A nanobody against a Bacillota DUF2577 domain-containing protein

The surface covered by this nanobody was a patch of strands and loops on a DUF2577 domain-containing protein from Bacillota, where isoleucines lay among lysines and glutamates.

Target sequence: MSGISELAMLFKERDNKYYLGPQIGKVISPLPEIKIALGEKIILGKDHLIFASHILKDYEREFSLEGQIQLSQSNAGQTNSASVGDHGSHDHSLASLNINTQQKTTGKIKWIDSLKVEDEVLLIPTTNEQQYYVIDKVVRL

Starting nanobody: QVQLVETGGGLVQPGGSLRLSCTASGFTFSDYLTTWYRQAPGKQRELVAVITADDDQINYTDSVRGRFTISRDNTKNMVYLQMNSLKPEDTAVYYCNVQSYSSWGQGTQVTVSS

Computed backbone of the complex, before any changes:
């Protein structure tokens, strides 16, 4: 293939990709049978959608925590049952709990919500327009 | 002026049928994705059925799938909702709307009771 022909093909492919750009879709059916309306003529089903993981239910993120946590409720927790000397087995409700750590404490946070009907989402088409990335939920102000 | 008018509601027994119609002035339904919604007393408006501008794709909420049929007649510029096997929980005011239009019509009352 000549250099001019190869360059023309590259411009053609690049032009298609750049002109399609991001679009807004509306959720019309929730998971597991997700459907998203795109414009006036297209309803996308899950075979045509690729989701950012953070917008799905049960997405987990790891975190680390340094600093102080104060829990101030009438029942902040419960101690384990214990026996001490001639005192019987007992446990206690905690009125408050302060945790002060100088080292990292790690854990996971899980998302429990999911896309709902009428939510709007940012869509980005794949190169061949056969699929769309669902990037995030958006709102209009 | 753009206006949407819903008709065809009424009182019907469980298991009965109704056909709702949506007429429009100021635009052509064949250019727009059209949605039927319903709102029961004290509830939020919910999506019922969707038809795309070129009739290629249709979707229903799960509770009506297999019982309701959305369709469009481009020669009359009308959208329909055929409702079969009606249940008391289908009682609501029904609205049609298009994706790009923010005004609502008066709706049409559907009441399903014995």
């Amino acid at each position: 293939m000549s250099g001019i022909s190869e360059l023309a093909m590259l411009f053609k492919e690049r032009d298609n990709k750049y002109y399609l750009g991001p679009q807004i879709g509306k959720v019309i059916s929730p998971l597991p049978e997700i459907k998203i309306a795109l414009g006036e003529k297209i309803i996308l089903g899950k075979d045509h959608l690729i989701f950012a993981s953070h917008i799905l239910k049960d997405y987990e993120r790891e975190f680390s925590l340094e600093g102080q946590i104060q829990l101030s409720q009438s029942n902040a927790g419960q101690t384990n049952s214990a026996s001490v000397g001639d005192h019987g087995s007992h446990d206690h409700s905690l009125a408050s709990l302060n945790i002060n750590t100088q080292q990292k404490t790690t854990g996971k946070i899980k998302w429990i919500d999911s896309l709902k009907v009428e939510d709007e989402v940012l869509l980005i088409p794949t190169t061949n327009e056969q699929q769309y990335y669902v990037i995030d939920k958006v709102v209009r102000l | 002026q753009v206006q949407l008018v819903e008709t065809g509601g009424g009182l019907v027994q469980p298991g009965g049928s109704l056909r709702l119609s949506c007429t429009a002035s100021g635009f052509t339904f064949s250019d727009y994705l059209t949605t039927w919604y319903r709102q029961a007393p004290g509830k939020q408006r919910e999506l019922v059925a969707v038809i795309t501008a070129d009739d290629d794709q249709i979707n229903y909420t799960d509770s009506v799938r297999g019982r309701f049929t959305i369709s469009r007649d481009n020669t009359k510029n009308m959208v329909y909702l055929q409702m079969n096997s009606l249940k008391p929980e289908d009682t609501a005011v029904y609205y049609c709307n298009v994706q790009s239009y923010s005004s609502w019509g008066q709706g049409t009352q559907v009441t399903v009771s014995s």

Every structure and outcome here reflects a computational model's view of the interface, not a laboratory measurement. Numbering is sequential along each chain and follows no antibody scheme.

Initially, binder residues Tyr32, Leu33, Ala53 and Ser100 gathered around target Glu40, while binder Leu47, Val50 and Thr52 covered target Ile28 and Ile43. Each variant was made from the best design so far, called the template.

1. Applied to this binder, p.Phe29Leu was predicted to be beneficial for binding. Neither side chain at this CDR1 position kept steady contact with the target, so the contacts did not explain the gain. The variant became the template.

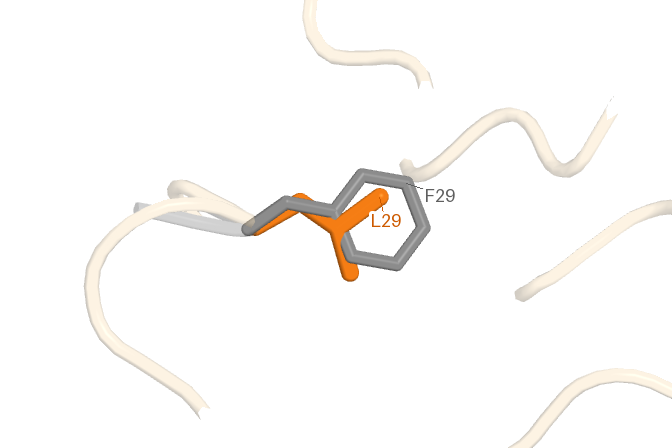
The p.Phe29Leu site, old binder overlaid on the new pose, with the old side chain gray and the new orange; target residues, blue in close-ups, are too distant to appear. The close-ups each come from a single predicted structure, whose polar contacts are dashed; the text goes by what most predictions agree on, which may be fewer bonds.

2. Applied to the template, p.Phe27Val was modelled as roughly binding-neutral and was not kept. This CDR1 position had no lasting target contact with either the aromatic ring or the smaller valine.

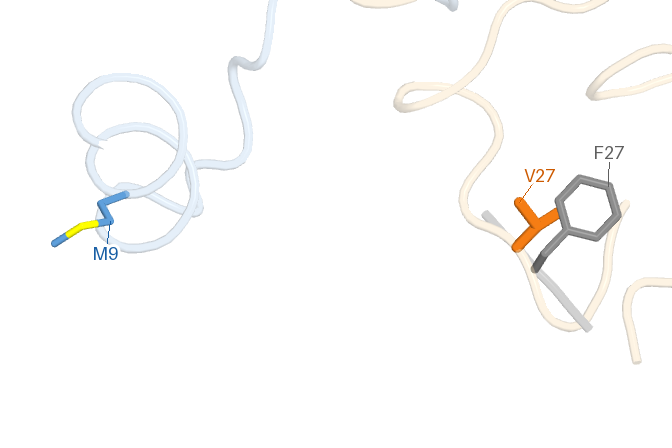
The p.Phe27Val replacement with target Met9.

3. The replacement p.Thr52Tyr was expected to weaken binding greatly. In CDR2, threonine had rested against target Lys41 and Ile43, whereas the variant could not be placed reliably. The phenol ring may have needed more room than the site offered.

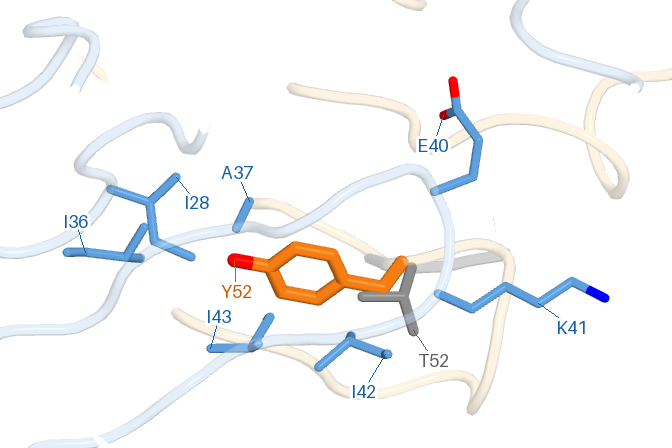
The p.Thr52Tyr variant overlaid on the earlier pose, near target Ile28, Lys41 and Ile43.

4. In this binder, p.Thr52Arg was predicted to be highly detrimental to binding. No dependable pose emerged. Arginine would bring both length and positive charge beside target Lys41, and either could have spoiled the fit that threonine had.

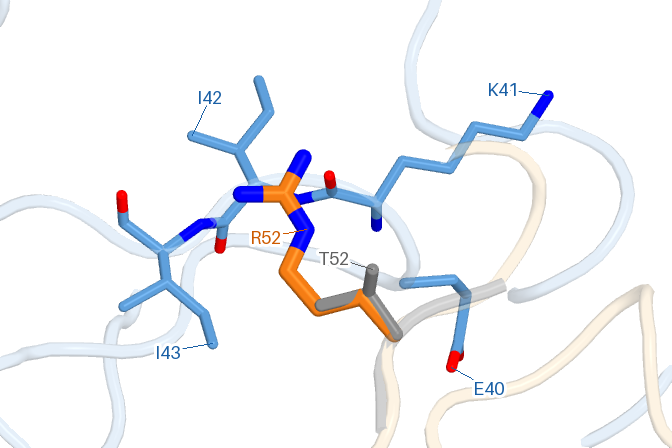
The p.Thr52Arg variant on the earlier pose, with target Lys41 and Ile43.

5. Applied to the template, p.Leu33Ile + p.Val98Leu strongly disfavored predicted binding. Leu33 in CDR1 had lain against target Glu40 and hydrogen-bonded to it through the binder backbone, while Val98 in CDR3 had no steady partner. The variant's placement was uncertain, and neither replacement could be blamed alone.

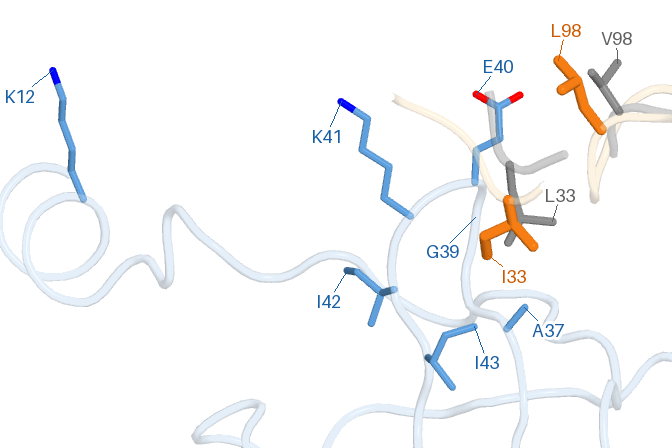
The p.Leu33Ile + p.Val98Leu pair, with target Ala37, Gly39 and Glu40.

6. The replacement p.Leu33Thr was expected to weaken binding sharply. Leucine's contacts with target Glu40 gave way to an unresolved arrangement. Threonine is shorter, more polar and branched next to the backbone, so it perhaps could not reproduce that packing.

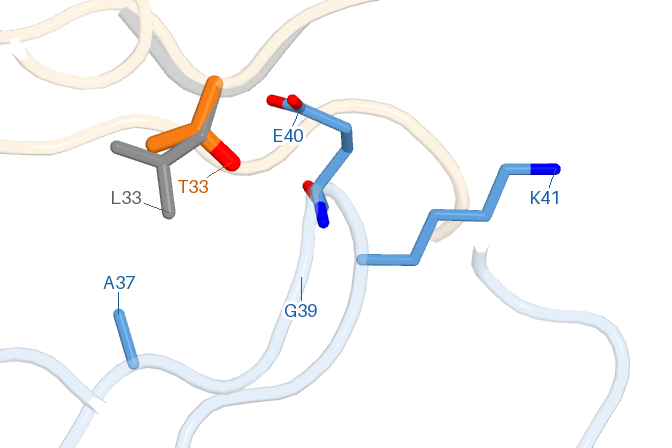
The p.Leu33Thr variant on the earlier pose, with target Ala37 and Glu40.

7. For this binder, p.Leu33Arg was predicted to be about neutral for binding. Arginine preserved the contacts with target Glu40, reached target Ala37 and hydrogen-bonded to the backbone of target Gly39. Its long aliphatic stem plausibly stood in for leucine, but the added contacts brought no clear advantage, and Leu33 stayed.

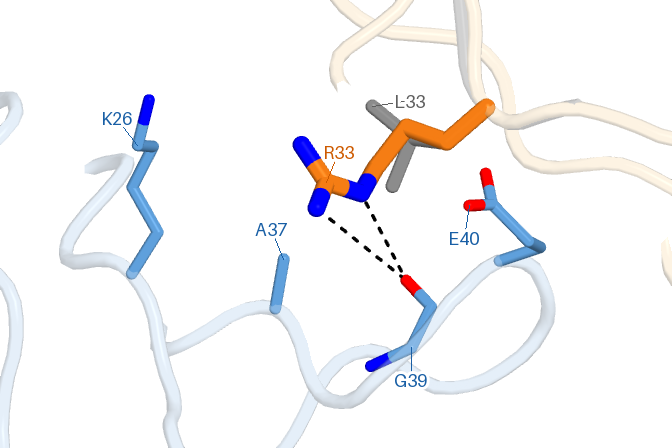
The p.Leu33Arg replacement with target Ala37, Gly39 and Glu40.

8. On the template, p.Ala53Met heavily disfavored modelled binding. This CDR2 alanine had nestled against target Glu40, their backbones joined by a hydrogen bond; with methionine, no reliable complex was found. Such a bond needs the main chains close together, which a longer side chain may have prevented.

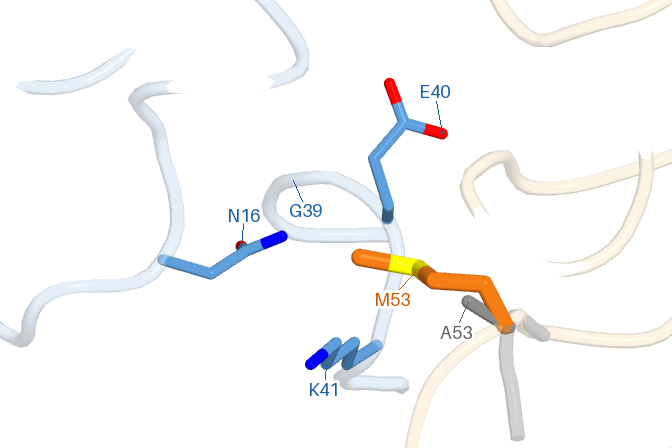
The p.Ala53Met variant on the earlier pose, with target Gly39, Glu40 and Lys41.

9. Together, p.Leu33Phe + p.Val98Lys were expected to weaken binding substantially. Phenylalanine held on to target Glu40 and spread over target Ala37, Lys41, Ile42 and Ile43, while lysine, like valine, found no steady partner. The pose shifted, and binder Tyr37 left target Glu118 for Val117 and the backbone of Ile28. Broader contact thus did not ensure a better design, though the effects of ring and charge could not be separated.

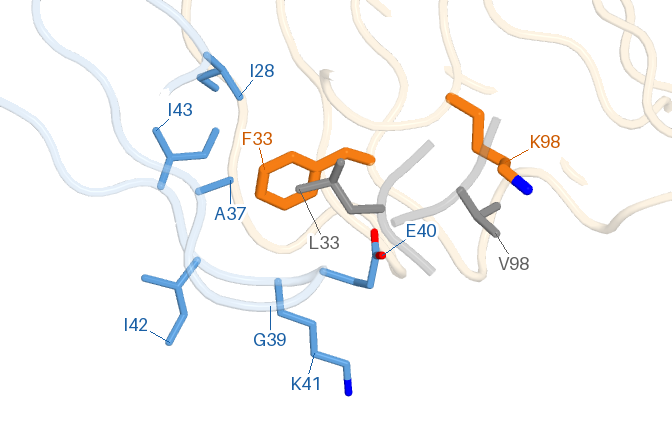
The p.Leu33Phe + p.Val98Lys pair, with target Ala37, Glu40, Lys41, Ile42 and Ile43.

10. Applied to this binder, p.Gln99Ser was predicted to be essentially neutral for binding. The CDR3 glutamine had only grazed target Gly39 and Glu40, so the shorter serine apparently gave up little in losing touch with them. The template was unchanged.

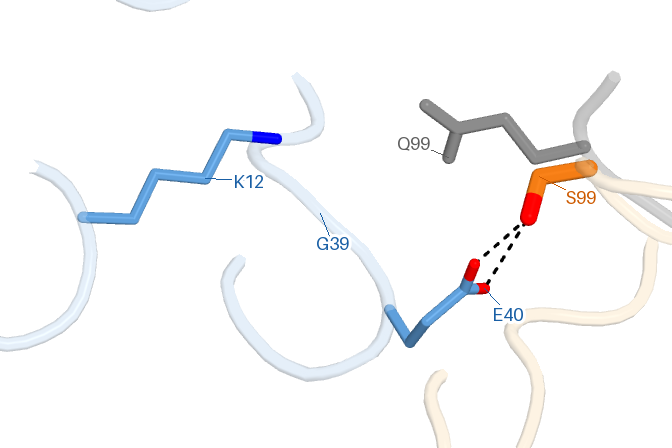
The p.Gln99Ser replacement with target Lys12, Gly39 and Glu40.

11. Applied to the template, p.Thr52Tyr + p.Gln99Ser strongly disfavored computed binding. Threonine's fit against target Lys41 and Ile43 was exchanged for an uncertain pose. The single variants pointed to tyrosine as the likely cause, with serine offering no rescue.

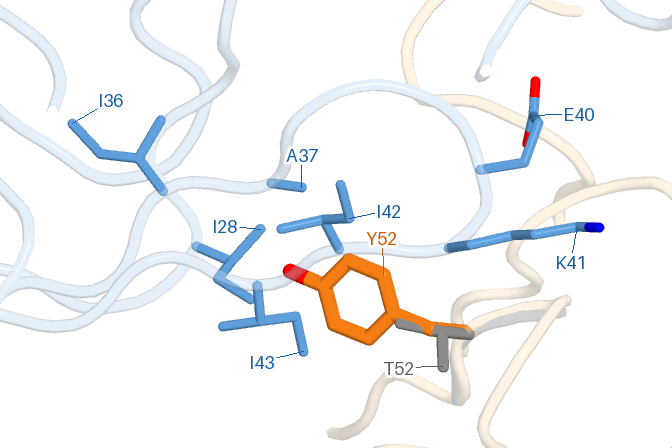
The p.Thr52Tyr replacement on the earlier pose, with target Glu40, Lys41 and Ile43.

12. The replacement p.Gln57Leu was expected to improve binding. In CDR2, glutamine had leaned on target Ile43, whereas leucine only brushed it and target Lys41. The pose moved: binder Tyr37 traded target Glu118 for Val117 and a hydrogen bond to the Ile28 backbone, and binder Leu47 passed from target Ile28 to Ser29. A modest nonpolar side chain may have suited this spot; the movement alone was an unlikely explanation, since variant 9 had shifted similarly. This became the template.

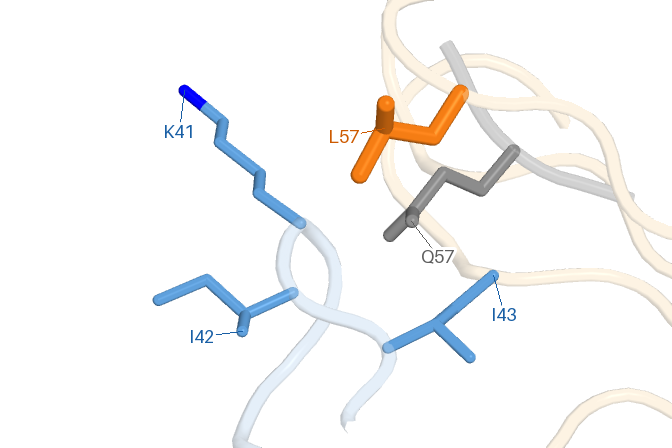
The p.Gln57Leu replacement with target Lys41, Ile42 and Ile43.

13. In this binder, p.Val50Leu + p.Thr52Gln was predicted to be very detrimental to binding. Valine had touched target Ile28 and Ile43, but leucine retained only Ile43. Glutamine also met Ile43 and hydrogen-bonded to the target Lys41 backbone, yet binder Ala53 lost its backbone bond with target Glu40, and binder Asp62 lost hold of target Glu33. Together the larger side chains may have wedged CDR2 out of place.

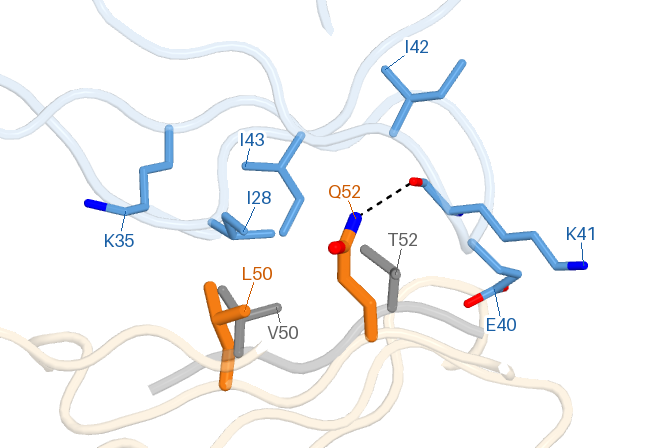
The p.Val50Leu + p.Thr52Gln pair, with target Ile28, Glu40, Lys41 and Ile43.

14. On the template, p.Thr52Trp severely disfavored predicted binding. With an indole replacing the threonine beside target Lys41 and Ile43, the binder had no convincing placement, again suggesting limited space.

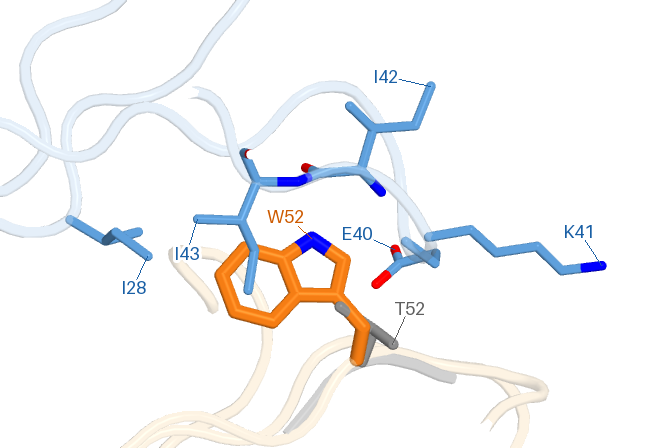
The p.Thr52Trp variant on the earlier pose, with target Ile28, Lys41 and Ile43.

15. The replacement p.Leu57Trp was expected to weaken binding greatly. Leucine had merely skimmed target Lys41 and Ile43, yet tryptophan left the pose in doubt. Light contact apparently did not mean room for a large, rigid ring.

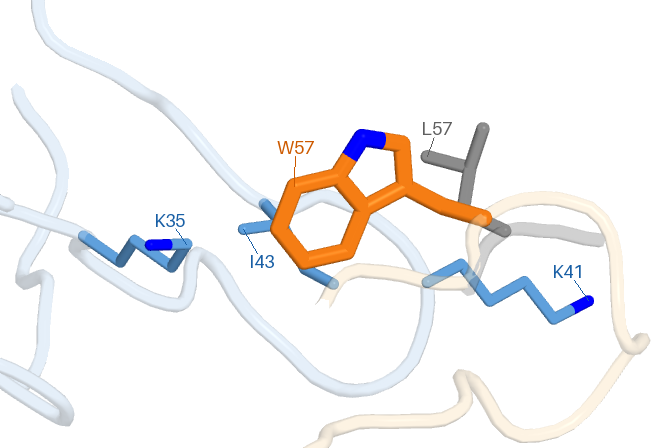
The p.Leu57Trp variant on the earlier pose, with target Lys35, Lys41 and Ile43.

16. For this binder, p.Thr52Leu was predicted to be highly detrimental to binding. Leucine might seem a natural partner for target Ile43, but it yielded no trustworthy pose. Aromatic, charged and aliphatic replacements had now all fared badly, suggesting that threonine's compact shape mattered.

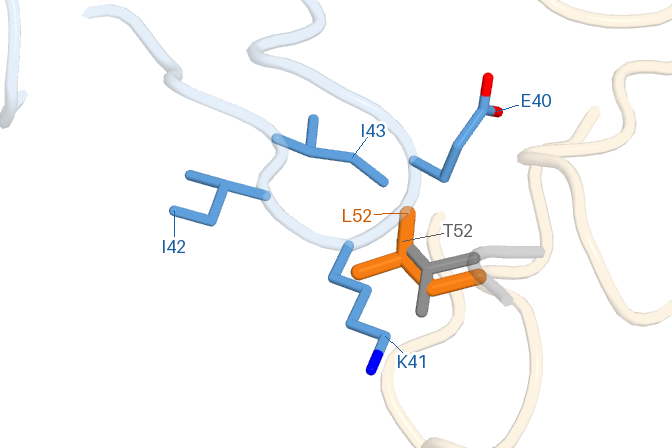
The p.Thr52Leu variant on the earlier pose, with target Lys41 and Ile43.

17. Applied to the template, p.Tyr32His was modelled as nearly binding-neutral. Histidine kept a CDR1 ring against target Glu40 and added a hydrogen bond to it. Binder Gln99 gained contact with target Ala37, while binder Ser102 lost its hydrogen bond to target Glu118. These changes perhaps cancelled, and Tyr32 stayed.

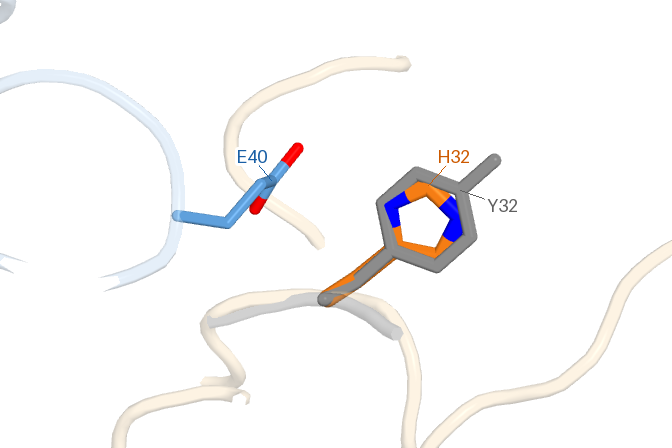
The p.Tyr32His replacement with target Glu40.

18. Together, p.Asn59Asp + p.Gln99Pro were expected to improve binding. In CDR2, aspartate kept asparagine's contact with target Lys35 and added a salt bridge, supplying opposite charge in nearly the same shape. In CDR3, proline preserved the backbone hydrogen bond to target Lys26 but lay against target Ile28 instead of that lysine. Binder Leu33 and Leu47 also gained contact with target Ala37 and Ile28, respectively. Charge pairing and nonpolar packing may both have helped, but neither replacement was tested alone. Both were kept.

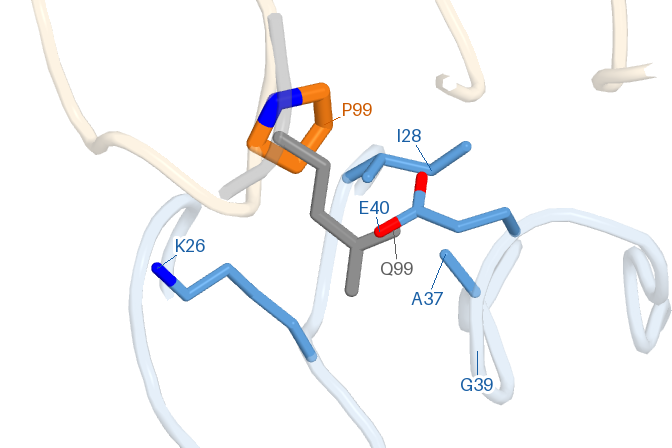
The p.Gln99Pro replacement with target Lys26, Ile28 and Ala37.

The best design carried p.Phe29Leu + p.Gln57Leu + p.Asn59Asp + p.Gln99Pro. Its predicted binding was far better than that of the starting nanobody, with moderate confidence in the modelled interface.

Final sequence: QVQLVETGGGLVQPGGSLRLSCTASGFTLSDYLTTWYRQAPGKQRELVAVITADDDLIDYTDSVRGRFTISRDNTKNMVYLQMNSLKPEDTAVYYCNVPSYSSWGQGTQVTVSS

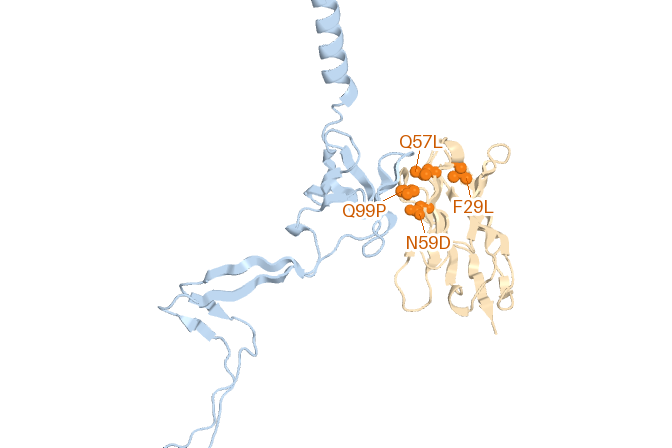
The whole final complex, target pale blue and binder pale orange, with side chains that differ from the start as orange spheres.

The predictions favored a binder that surrounded target Glu40 with a ring at position 32, leucine or arginine at 33, a small Ala53 pairing backbones with it, and a hydrogen-bonding Ser100. Binder Leu47, Val50, Thr52 and Pro99 covered the nonpolar patch of target Ile28 and Ile43, with binder Tyr37 bonded to the Ile28 backbone. Binder Asp54 and Asp59 paired with target Lys41 and Lys35, while binder Thr61 and Asp62 hydrogen-bonded to target Glu33, and binder Ser102 and Trp104 to target Glu118. Many of these positions were never varied, so their roles rested on modelled contacts alone.

Leucine was favored at binder positions 29 and 57 despite little or no target contact. The predictions argued against threonine at 33 and, above all, against added bulk in CDR2: larger side chains at 52, methionine at 53 and tryptophan at 57.